# A nanobody meets an SMI1/KNR4 family protein

Let's begin with an asparagine. It sits on a helix of our target, an SMI1/KNR4 family protein from Enterobacterales, and our starting nanobody gathers its third binding loop, CDR3, around it with hydrogen bonds.

Here is the target: MGRIFFVDFYLSNNGGYFSNGAFFYRDKILSRTPDDYSLLEIEGFYFIEGESCFESEYLLSINEVLSRRVRYSQFIKDFAKEHIPFAVDAGDNDYWINTNTGEIKYIRRDLEDQVIEVAPTFYDFCINIEPGRRV

And here is the starting nanobody: QVQLVESGGGLVQAGGSLRLSCAASGSLDYVILMGWYRQAPGKQRELVAAIFLESIIYYADSVKGRFTLSRDNAKNTVYLQMNSLKPEDTAVYYCNVQAGGSYWGQGTQVTVSS

A model of the two together, with the target as the first chain:
């Protein structure tokens, strides 16, 4: 359930925001010892352009985000050759999918060279999302 | 900045074939999608066929088995081979490339007469 599931998801559910937030337990997805990234949040999913003739300034596309992210970081320019950003948290930190493997990663904007492994597939990422906010 | 040049549209009788071409200028980095949309008069633009993430090819149900999408990476060009054309395929066809930005061709008219 990797890259094909990602494409099918976006063809059916193109972007959006969680009105009451969302979160997941990264350490349980990866069966890891808890660390500073064990509980992560999601604000929303970026969208793929092309199906709408109207755009809101409050909606960001994957392409718009990608173009913004690669301008200011050589690490991100190189990283983006194999990954695309698809989701974001409230701190403007992005979730990325590896376009070859389907693995899910997270990068804080202030620590761009620290890639955090999140999930082995987009399916594993999605089924572990819980609505609401947690501490 | 990416510029797209579309070609290959025109008038054809039902059952006929056309090959659309879309050539992208310059280097394409960060490619998410290369493909074709179409818009018939009074209709919303719909996705016809696309290559996602450089390898996953999608076809709309209405064109599966009749249309074939292919890409020439050396020329940064995508092709849409349209066979067994039907009057309902009549539309303006737009090339779209999403690669660090979203770029659209000017559109090419395809008209299929009965």
């Amino acid at each position: 359930m990797g890259r094909i599931f990602f494409v099918d998801f976006y063809l059916s559910n193109n972007g959006g925001y969680f009105s009451n937030g969302a979160f997941f337990y990264r350490d349980k997805i990866l069966s890891r010892t808890p660390d500073d990234y064990s509980l992560l949040e999601i604000e929303g999913f970026y969208f793929i352009e092309g199906e709408s003739c109207f755009e809101s300034e409050y909606l960001l596309s994957i392409n718009e985000v990608l173009s913004r992210r690669v301008r200011y970081s050589q690490f991100i320019k190189d990283f983006a050759k194999e990954h695309i950003p698809f989701a974001v948290d409230a701190g403007d930190n992005d979730y990325w999918i590896n376009t070859n493997t389907g693995e899910i990663k997270y990068i804080r904007r202030d620590l761009e060279d620290q890639v955090i492994e999140v999930a082995p597939t987009f399916y594993d990422f999605c089924i572990n999302i819980e609505p609401g906010r947690r501490v | 900045q990416v510029q797209l040049v579309e070609s290959g549209g025109g008038l054809v009788q039902a059952g006929g074939s056309l090959r659309l071409s879309c050539a992208a200028s310059g280097s394409l980095d960060y490619v998410i999608l290369m493909g074709w949309y179409r818009q018939a008069p009074g209709k919303q633009r719909e996705l016809v066929a696309a290559i996602f993430l450089e390898s996953i090819i999608y076809y709309a149900d209405s064109v599966k088995g009749r249309f074939t999408l292919s890409r020439d990476n050396a020329k940064n060009t995508v092709y849409l081979q349209m066979n067994s054309l039907k009057p309902e395929d009549t539309a303006v066809y737009y090339c779209n490339v999403q690669a660090g930005g979203s770029y659209w061709g000017q559109g090419t008219q395809v008209t299929v007469s009965s």

Numbering runs sequentially along each chain, without an antibody scheme, and that asparagine is target Asn63. Each mutant makes substitutions in the running best, initially our starting nanobody. All structures and binding effects here are computed, so experiments might tell a different story.

## 1. Leu33Arg and Gln98Asn

In CDR1, Leu33 only grazes target Ile48, while Gln98 in CDR3 hydrogen-bonds to target Asn63 and the Glu49 backbone. This variant's predicted affinity for the target falls sharply. The complex cannot be modelled reliably. Arginine may fit poorly beside a hydrophobic residue, but we cannot separate the substitutions.

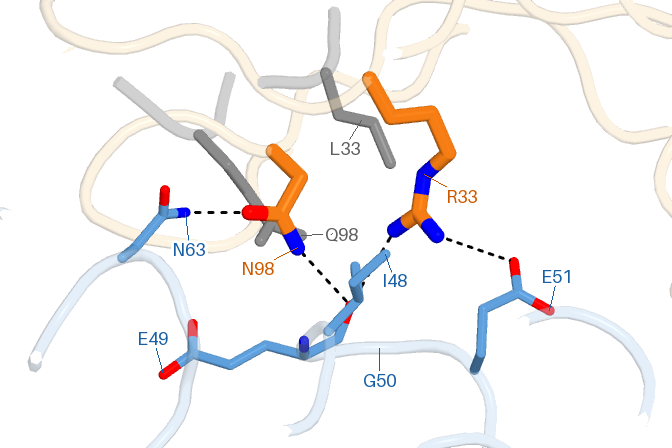
Gln98Asn and Leu33Arg are shown with old side chains in gray, new ones in orange, and target residues, including Ile48, Glu49 and Asn63, in blue. Only one of the repeated predictions is pictured each time, with dashes for its possible hydrogen bonds; a bond that most other predictions lack is treated as absent in the text.

## 2. Tyr30Val and Tyr58Phe

Tyr30, in CDR1, lies against target Leu66, Val70, Ala80 and Lys81 and hydrogen-bonds to the Lys77 backbone. Tyr58, in CDR2, touches target Leu11. The prediction classes this mutant as strongly affinity-reducing. No dependable arrangement emerges, though valine plausibly lacks the reach to span those helical residues.

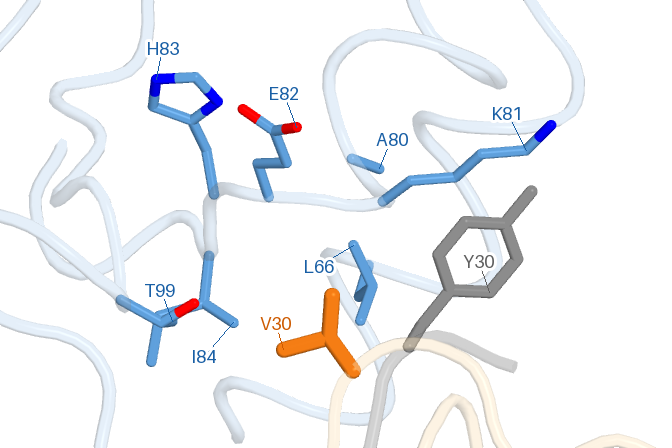
Tyr30Val appears with target Leu66, Ala80, Lys81 and Ile84.

## 3. Tyr30Ile and Ile56Leu

We replace that same CDR1 tyrosine, along with Ile56 in CDR2, which rests on target Arg3, Ile4 and Val7. With these substitutions, the binder is expected to bind much less tightly. Its placement is uncertain. Both newcomers are hydrophobic, so shape or the tyrosine's hydrogen bond may be what is missing.

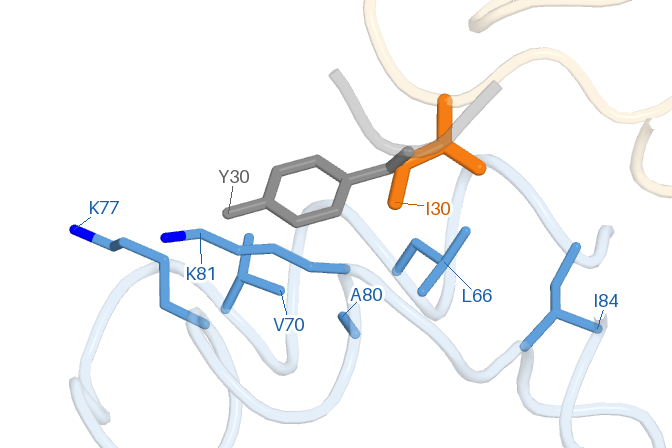
Tyr30Ile appears with target Leu66, Val70, Lys77 and Lys81.

## 4. Phe52Leu and Gly100Lys

Phe52 in CDR2 covers target Val7 and Leu11, and Gly100 in CDR3 bonds through its backbone to target Asn63. Given these changes, the variant is expected to roughly equal the running best, which we keep.

Leu52 retains target Val7, and Lys100 reaches target Ser67, but CDR3's hydrogen bonds to Asn63 disappear. New packing may offset the losses.

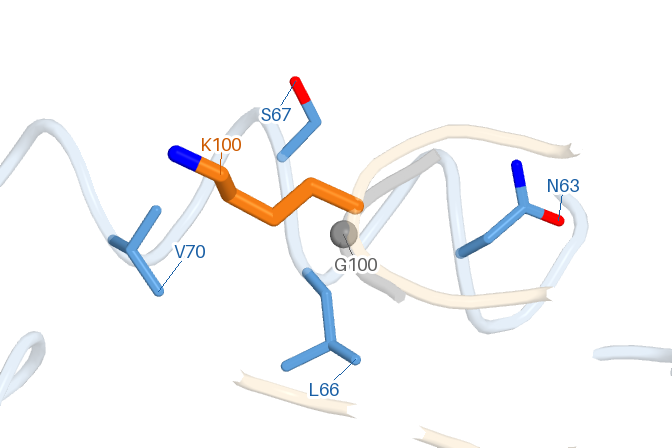
Gly100Lys is shown near target Asn63, Leu66, Ser67 and Val70.

## 5. Tyr30Trp and Phe52Tyr

Now we exchange rings, at Tyr30 beside target Lys77 and Phe52 over target Val7 and Leu11. This mutant should, by prediction, bind far less avidly than the running best. We have no trustworthy contacts to inspect, but aromatic character alone seems insufficient at one or both positions.

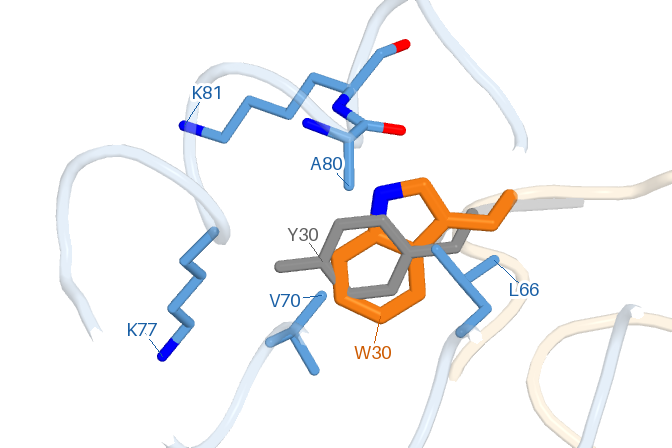
Tyr30Trp appears among target Leu66, Val70, Lys77, Ala80 and Lys81.

## 6. Ile56Val and Gln98Asn

Ile56, on the target's first helix, and Gln98, against target Glu49 and Asn63, each lose a carbon. If the binder undergoes this trimming, its complex is predicted to form much less readily. The modelled placement is unreliable, so contacts cannot explain why such small changes cost so much.

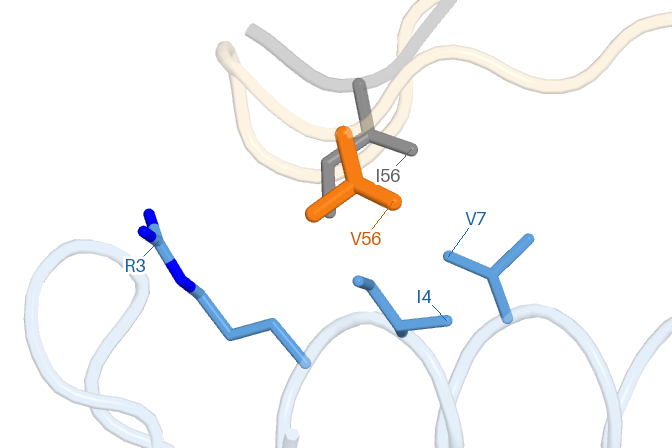
Ile56Val is shown beside target Arg3, Ile4 and Val7.

## 7. Tyr30Glu and Ile56Tyr

An acid replaces the ring against target Leu66 and Val70, and a ring replaces the isoleucine against target Ile4 and Val7. The variant's computed affinity drops steeply, with no convincing bound structure. Burying a charge could be costly, as could crowding the first helix.

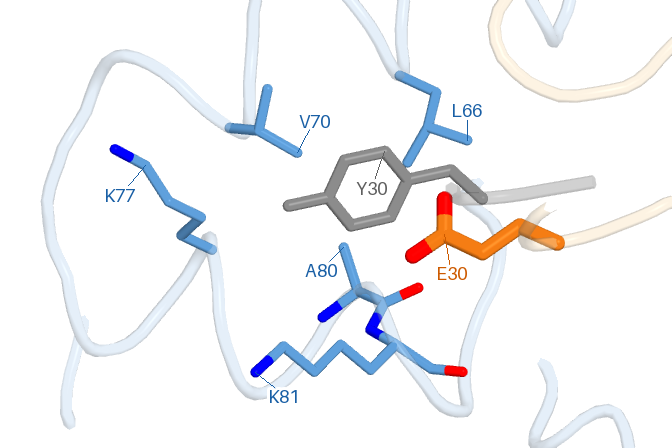
Tyr30Glu appears with target Leu66, Val70, Lys77 and Lys81.

## 8. Gly100Leu and Ser102Asn

Back in CDR3, Gly100 offers its backbone to target Asn63, and Ser102 hydrogen-bonds to target Glu49. This mutant's predicted classification is strongly affinity-enhancing, and it becomes the running best.

Leu100 now lies across target Leu66, Ser67 and Val70, while Asn102 preserves serine's contacts. Binder Leu53 also gains target Arg3 and Ile84. CDR3 again gives up its hydrogen bonds to Asn63, so covering the helix's hydrophobic face probably more than repays them, although both substitutions may contribute.

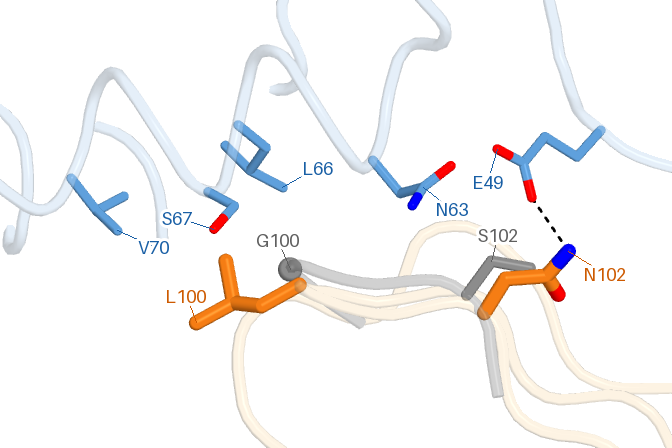
Gly100Leu and Ser102Asn are shown with target Glu49, Asn63, Leu66, Ser67 and Val70.

## 9. Tyr30Phe and Ile32Arg

Tyr30, bonded to the target's Lys77 backbone, loses its hydroxyl. Its CDR1 neighbour Ile32, nestled against target Ile62, Asn63, Leu66 and Ile84, becomes charged. With this pair, binding is expected to be far weaker. No reliable structure results; a lost hydrogen bond and arginine on a hydrophobic patch are both plausible causes.

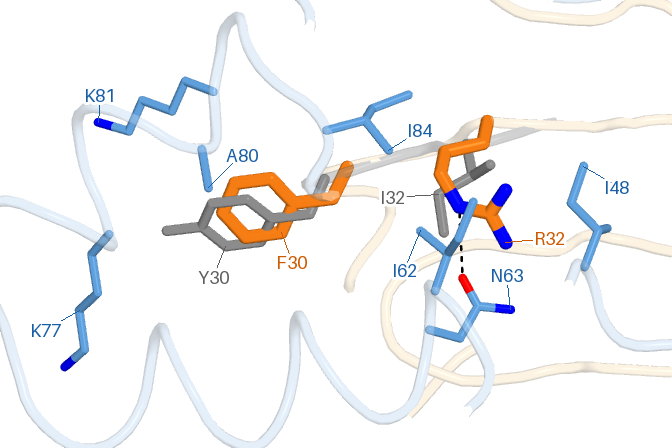
Tyr30Phe and Ile32Arg appear with target Ile62, Lys77, Lys81 and Ile84.

## 10. Ile32Met and Leu100Thr

We vary Ile32 on that same patch, together with Leu100 on target Leu66, Ser67 and Val70. The variant is expected to fall short of the running best in binding.

Met32 picks up target Ile48 but leaves Asn63 and Leu66, and Thr100 no longer reaches target Val70. Poorer coverage of this helix is the likely cost.

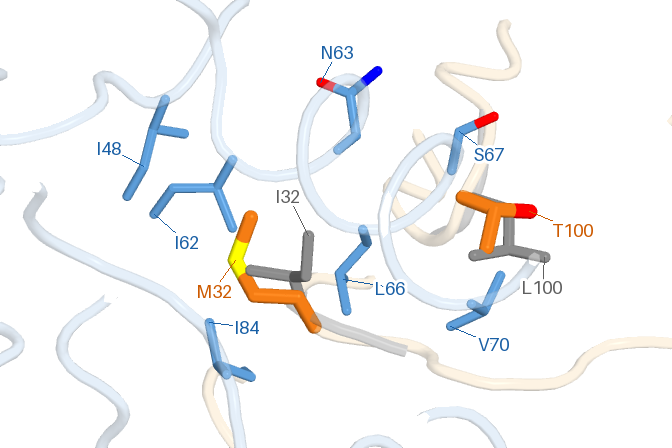
Ile32Met and Leu100Thr are shown with target Ile48, Ile62, Leu66 and Val70.

## 11. Phe52Leu and Gln98Asn

In the running best, Phe52 touches target Val7, and Gln98 leans on target Glu49 and bonds to its backbone. This mutant is predicted to bind more avidly, and we carry both substitutions forward.

Leu52 meets target Val7 and Leu11. Asn98 keeps the backbone bond and touches target Asn63, although Asn102 lets go of target Glu49. The binder's framework joins in, with Gln44, Arg45 and Leu47 gaining target Cys53, Gly50 and Leu11 respectively. Smaller side chains may let the nanobody settle differently. Notice that both substitutions appear earlier without a gain, so their company seems to matter.

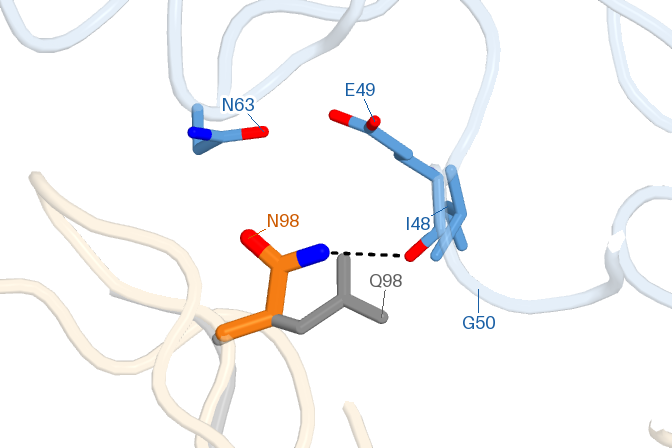
Gln98Asn appears beside target Ile48, Glu49, Gly50 and Asn63.

## 12. Tyr30Gln and Gly101Ile

Tyr30 still spans the target from Leu66 to Lys81, while Gly101 in CDR3 just brushes target Asn63. If the binder takes these substitutions, its complex is expected to form far less readily.

Gln30 keeps only target Leu66 and loses the hydrogen bond, while Ile101 adds almost no contact. That points toward the missing tyrosine, though losing glycine could also strain the loop.

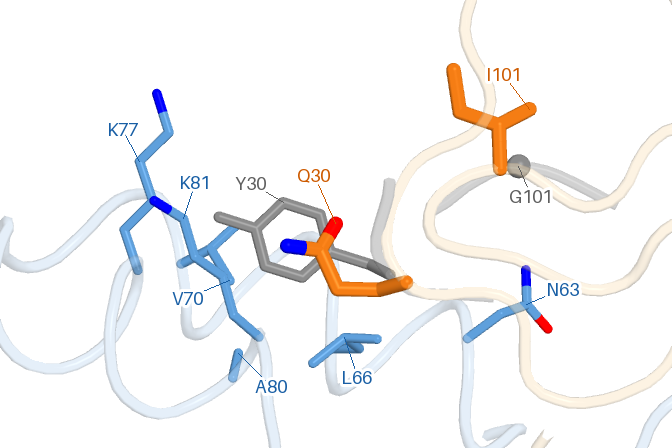
Tyr30Gln and Gly101Ile are shown with target Asn63, Leu66, Lys77 and Lys81.

## 13. Tyr30Leu and Leu53Ile

Alongside that tyrosine we change Leu53 in CDR2, which contacts target Arg3, Phe6, Val7, Ile97 and Thr99. The variant's modelled affinity decreases greatly.

Leu30 loses target Val70 and Lys77, and Ile53 loses target Ile97 and the backbone bond to Arg3. Both replacements seem to lack the necessary reach.

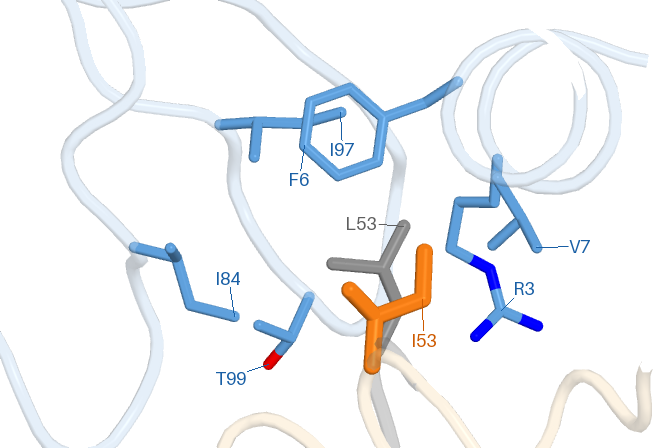
Leu53Ile appears among target Arg3, Phe6, Val7, Ile97 and Thr99.

## 14. Tyr58Ile and Gly101His

Tyr58 rests on target Leu11, and Gly101 hardly meets target Asn63. The prediction classes this mutant as roughly affinity-neutral, so the running best stands.

Ile58 holds target Leu11 and adds Val7, but binder Leu47 loses Leu11, perhaps an even trade. His101 stays at the margin.

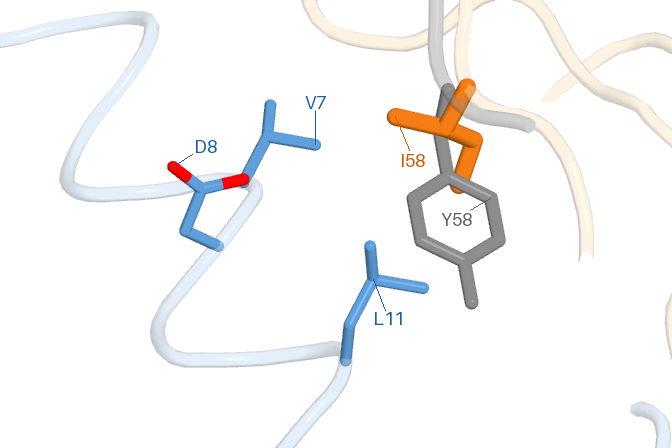
Tyr58Ile is shown near target Val7, Asp8 and Leu11.

## 15. Leu33Ile and Tyr58Leu

Leu33 skims target Ile48, and Tyr58 sits on target Leu11. With these substitutions, the binder is expected to hold on much less tightly. No credible arrangement is available to explain it. Since position 58 can accept isoleucine, Leu33 may matter to the binder's own shape, but that is conjecture.

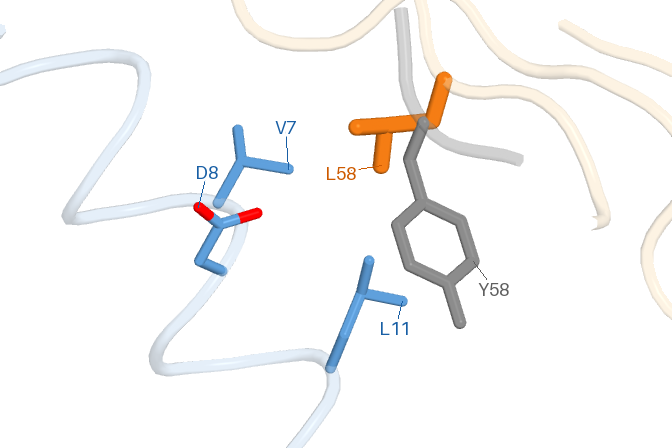
Tyr58Leu appears near target Val7, Asp8 and Leu11.

## 16. Ile32Phe and Ser55Thr

Ile32 occupies the patch around target Ile62 and Ile84, and Ser55 in CDR2 hydrogen-bonds to target Arg3. Given this pair, the variant is expected to bind about as well as the running best, which stays.

Both newcomers preserve their predecessors' contacts, probably because one remains hydrophobic and the other keeps a hydroxyl. Binder Tyr30 loses target Leu66 and binder Leu53 loses target Ile97, without evident net cost.

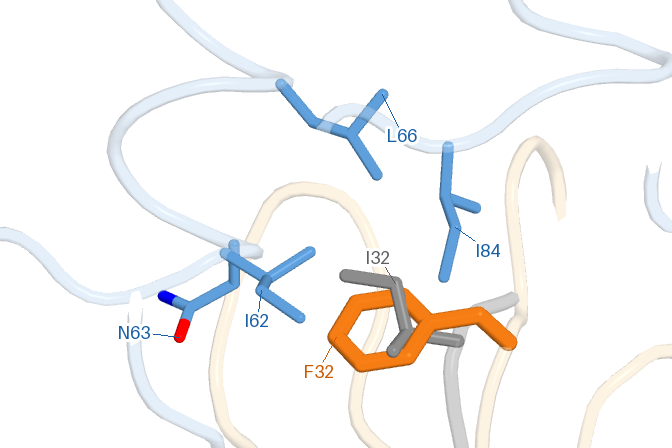
Ile32Phe is shown with target Ile62, Asn63, Leu66 and Ile84.

## 17. Tyr30Asn and Ser55Phe

Tyr30 hydrogen-bonds to the target's Lys77 backbone, and Ser55 to target Arg3. This mutant is predicted to bind far less avidly than the running best. Its position on the target is unresolved, but asparagine is probably too short to stand in for tyrosine, and phenylalanine lacks serine's hydroxyl.

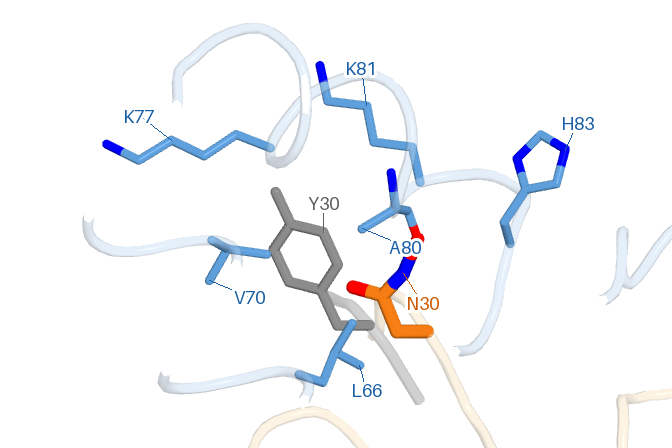
Tyr30Asn appears with target Leu66, Val70, Lys77 and Lys81.

## What this target wants

Our overall best carries Phe52Leu, Gln98Asn, Gly100Leu and Ser102Asn. Its interface is modelled with confidence, and it is predicted to bind far better than the start.

Here is its sequence: QVQLVESGGGLVQAGGSLRLSCAASGSLDYVILMGWYRQAPGKQRELVAAILLESIIYYADSVKGRFTLSRDNAKNTVYLQMNSLKPEDTAVYYCNVNALGNYWGQGTQVTVSS

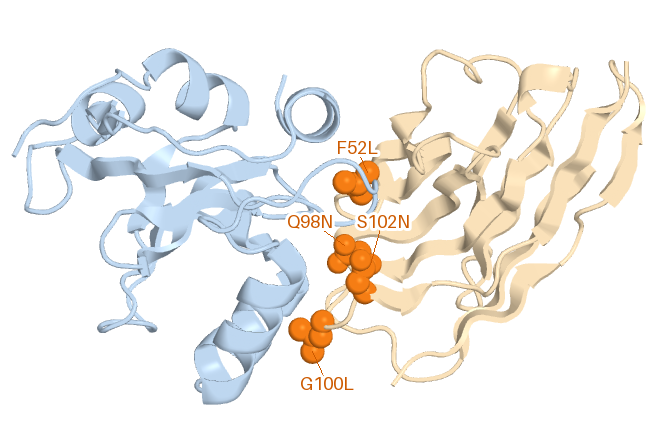
The final complex shows the target in pale blue and the binder in pale orange, with side chains that differ from the start as orange spheres.

So what do the predictions favor? First, they favor covering the target's surface around Leu66 and Val70 with binder Tyr30, a leucine at 100, and a hydrophobic residue such as isoleucine or phenylalanine at 32. Tyrosine offers both a broad ring and a bond to the target's Lys77 backbone. Every mutant replacing it fares far worse, although each carries another substitution too.

Second, they favor aliphatic side chains along the target's first helix, supplied by binder Leu52, Leu53 and Ile56, with a small hydroxyl-bearing residue at 55 for target Arg3. On the target's loop, they favor an amide at binder position 98 bonding to the Glu49 backbone, with the framework alongside. Binder positions 58 and 101 allow some variety.

Finally, with the caution that paired substitutions demand, the predictions argue against replacing binder Tyr30, putting arginine at 32, shortening Leu100, or reshaping Leu33, Leu53 or Ile56. As for our opening asparagine, they favor hydrophobic packing beside target Asn63, even at the price of the hydrogen bonds to it.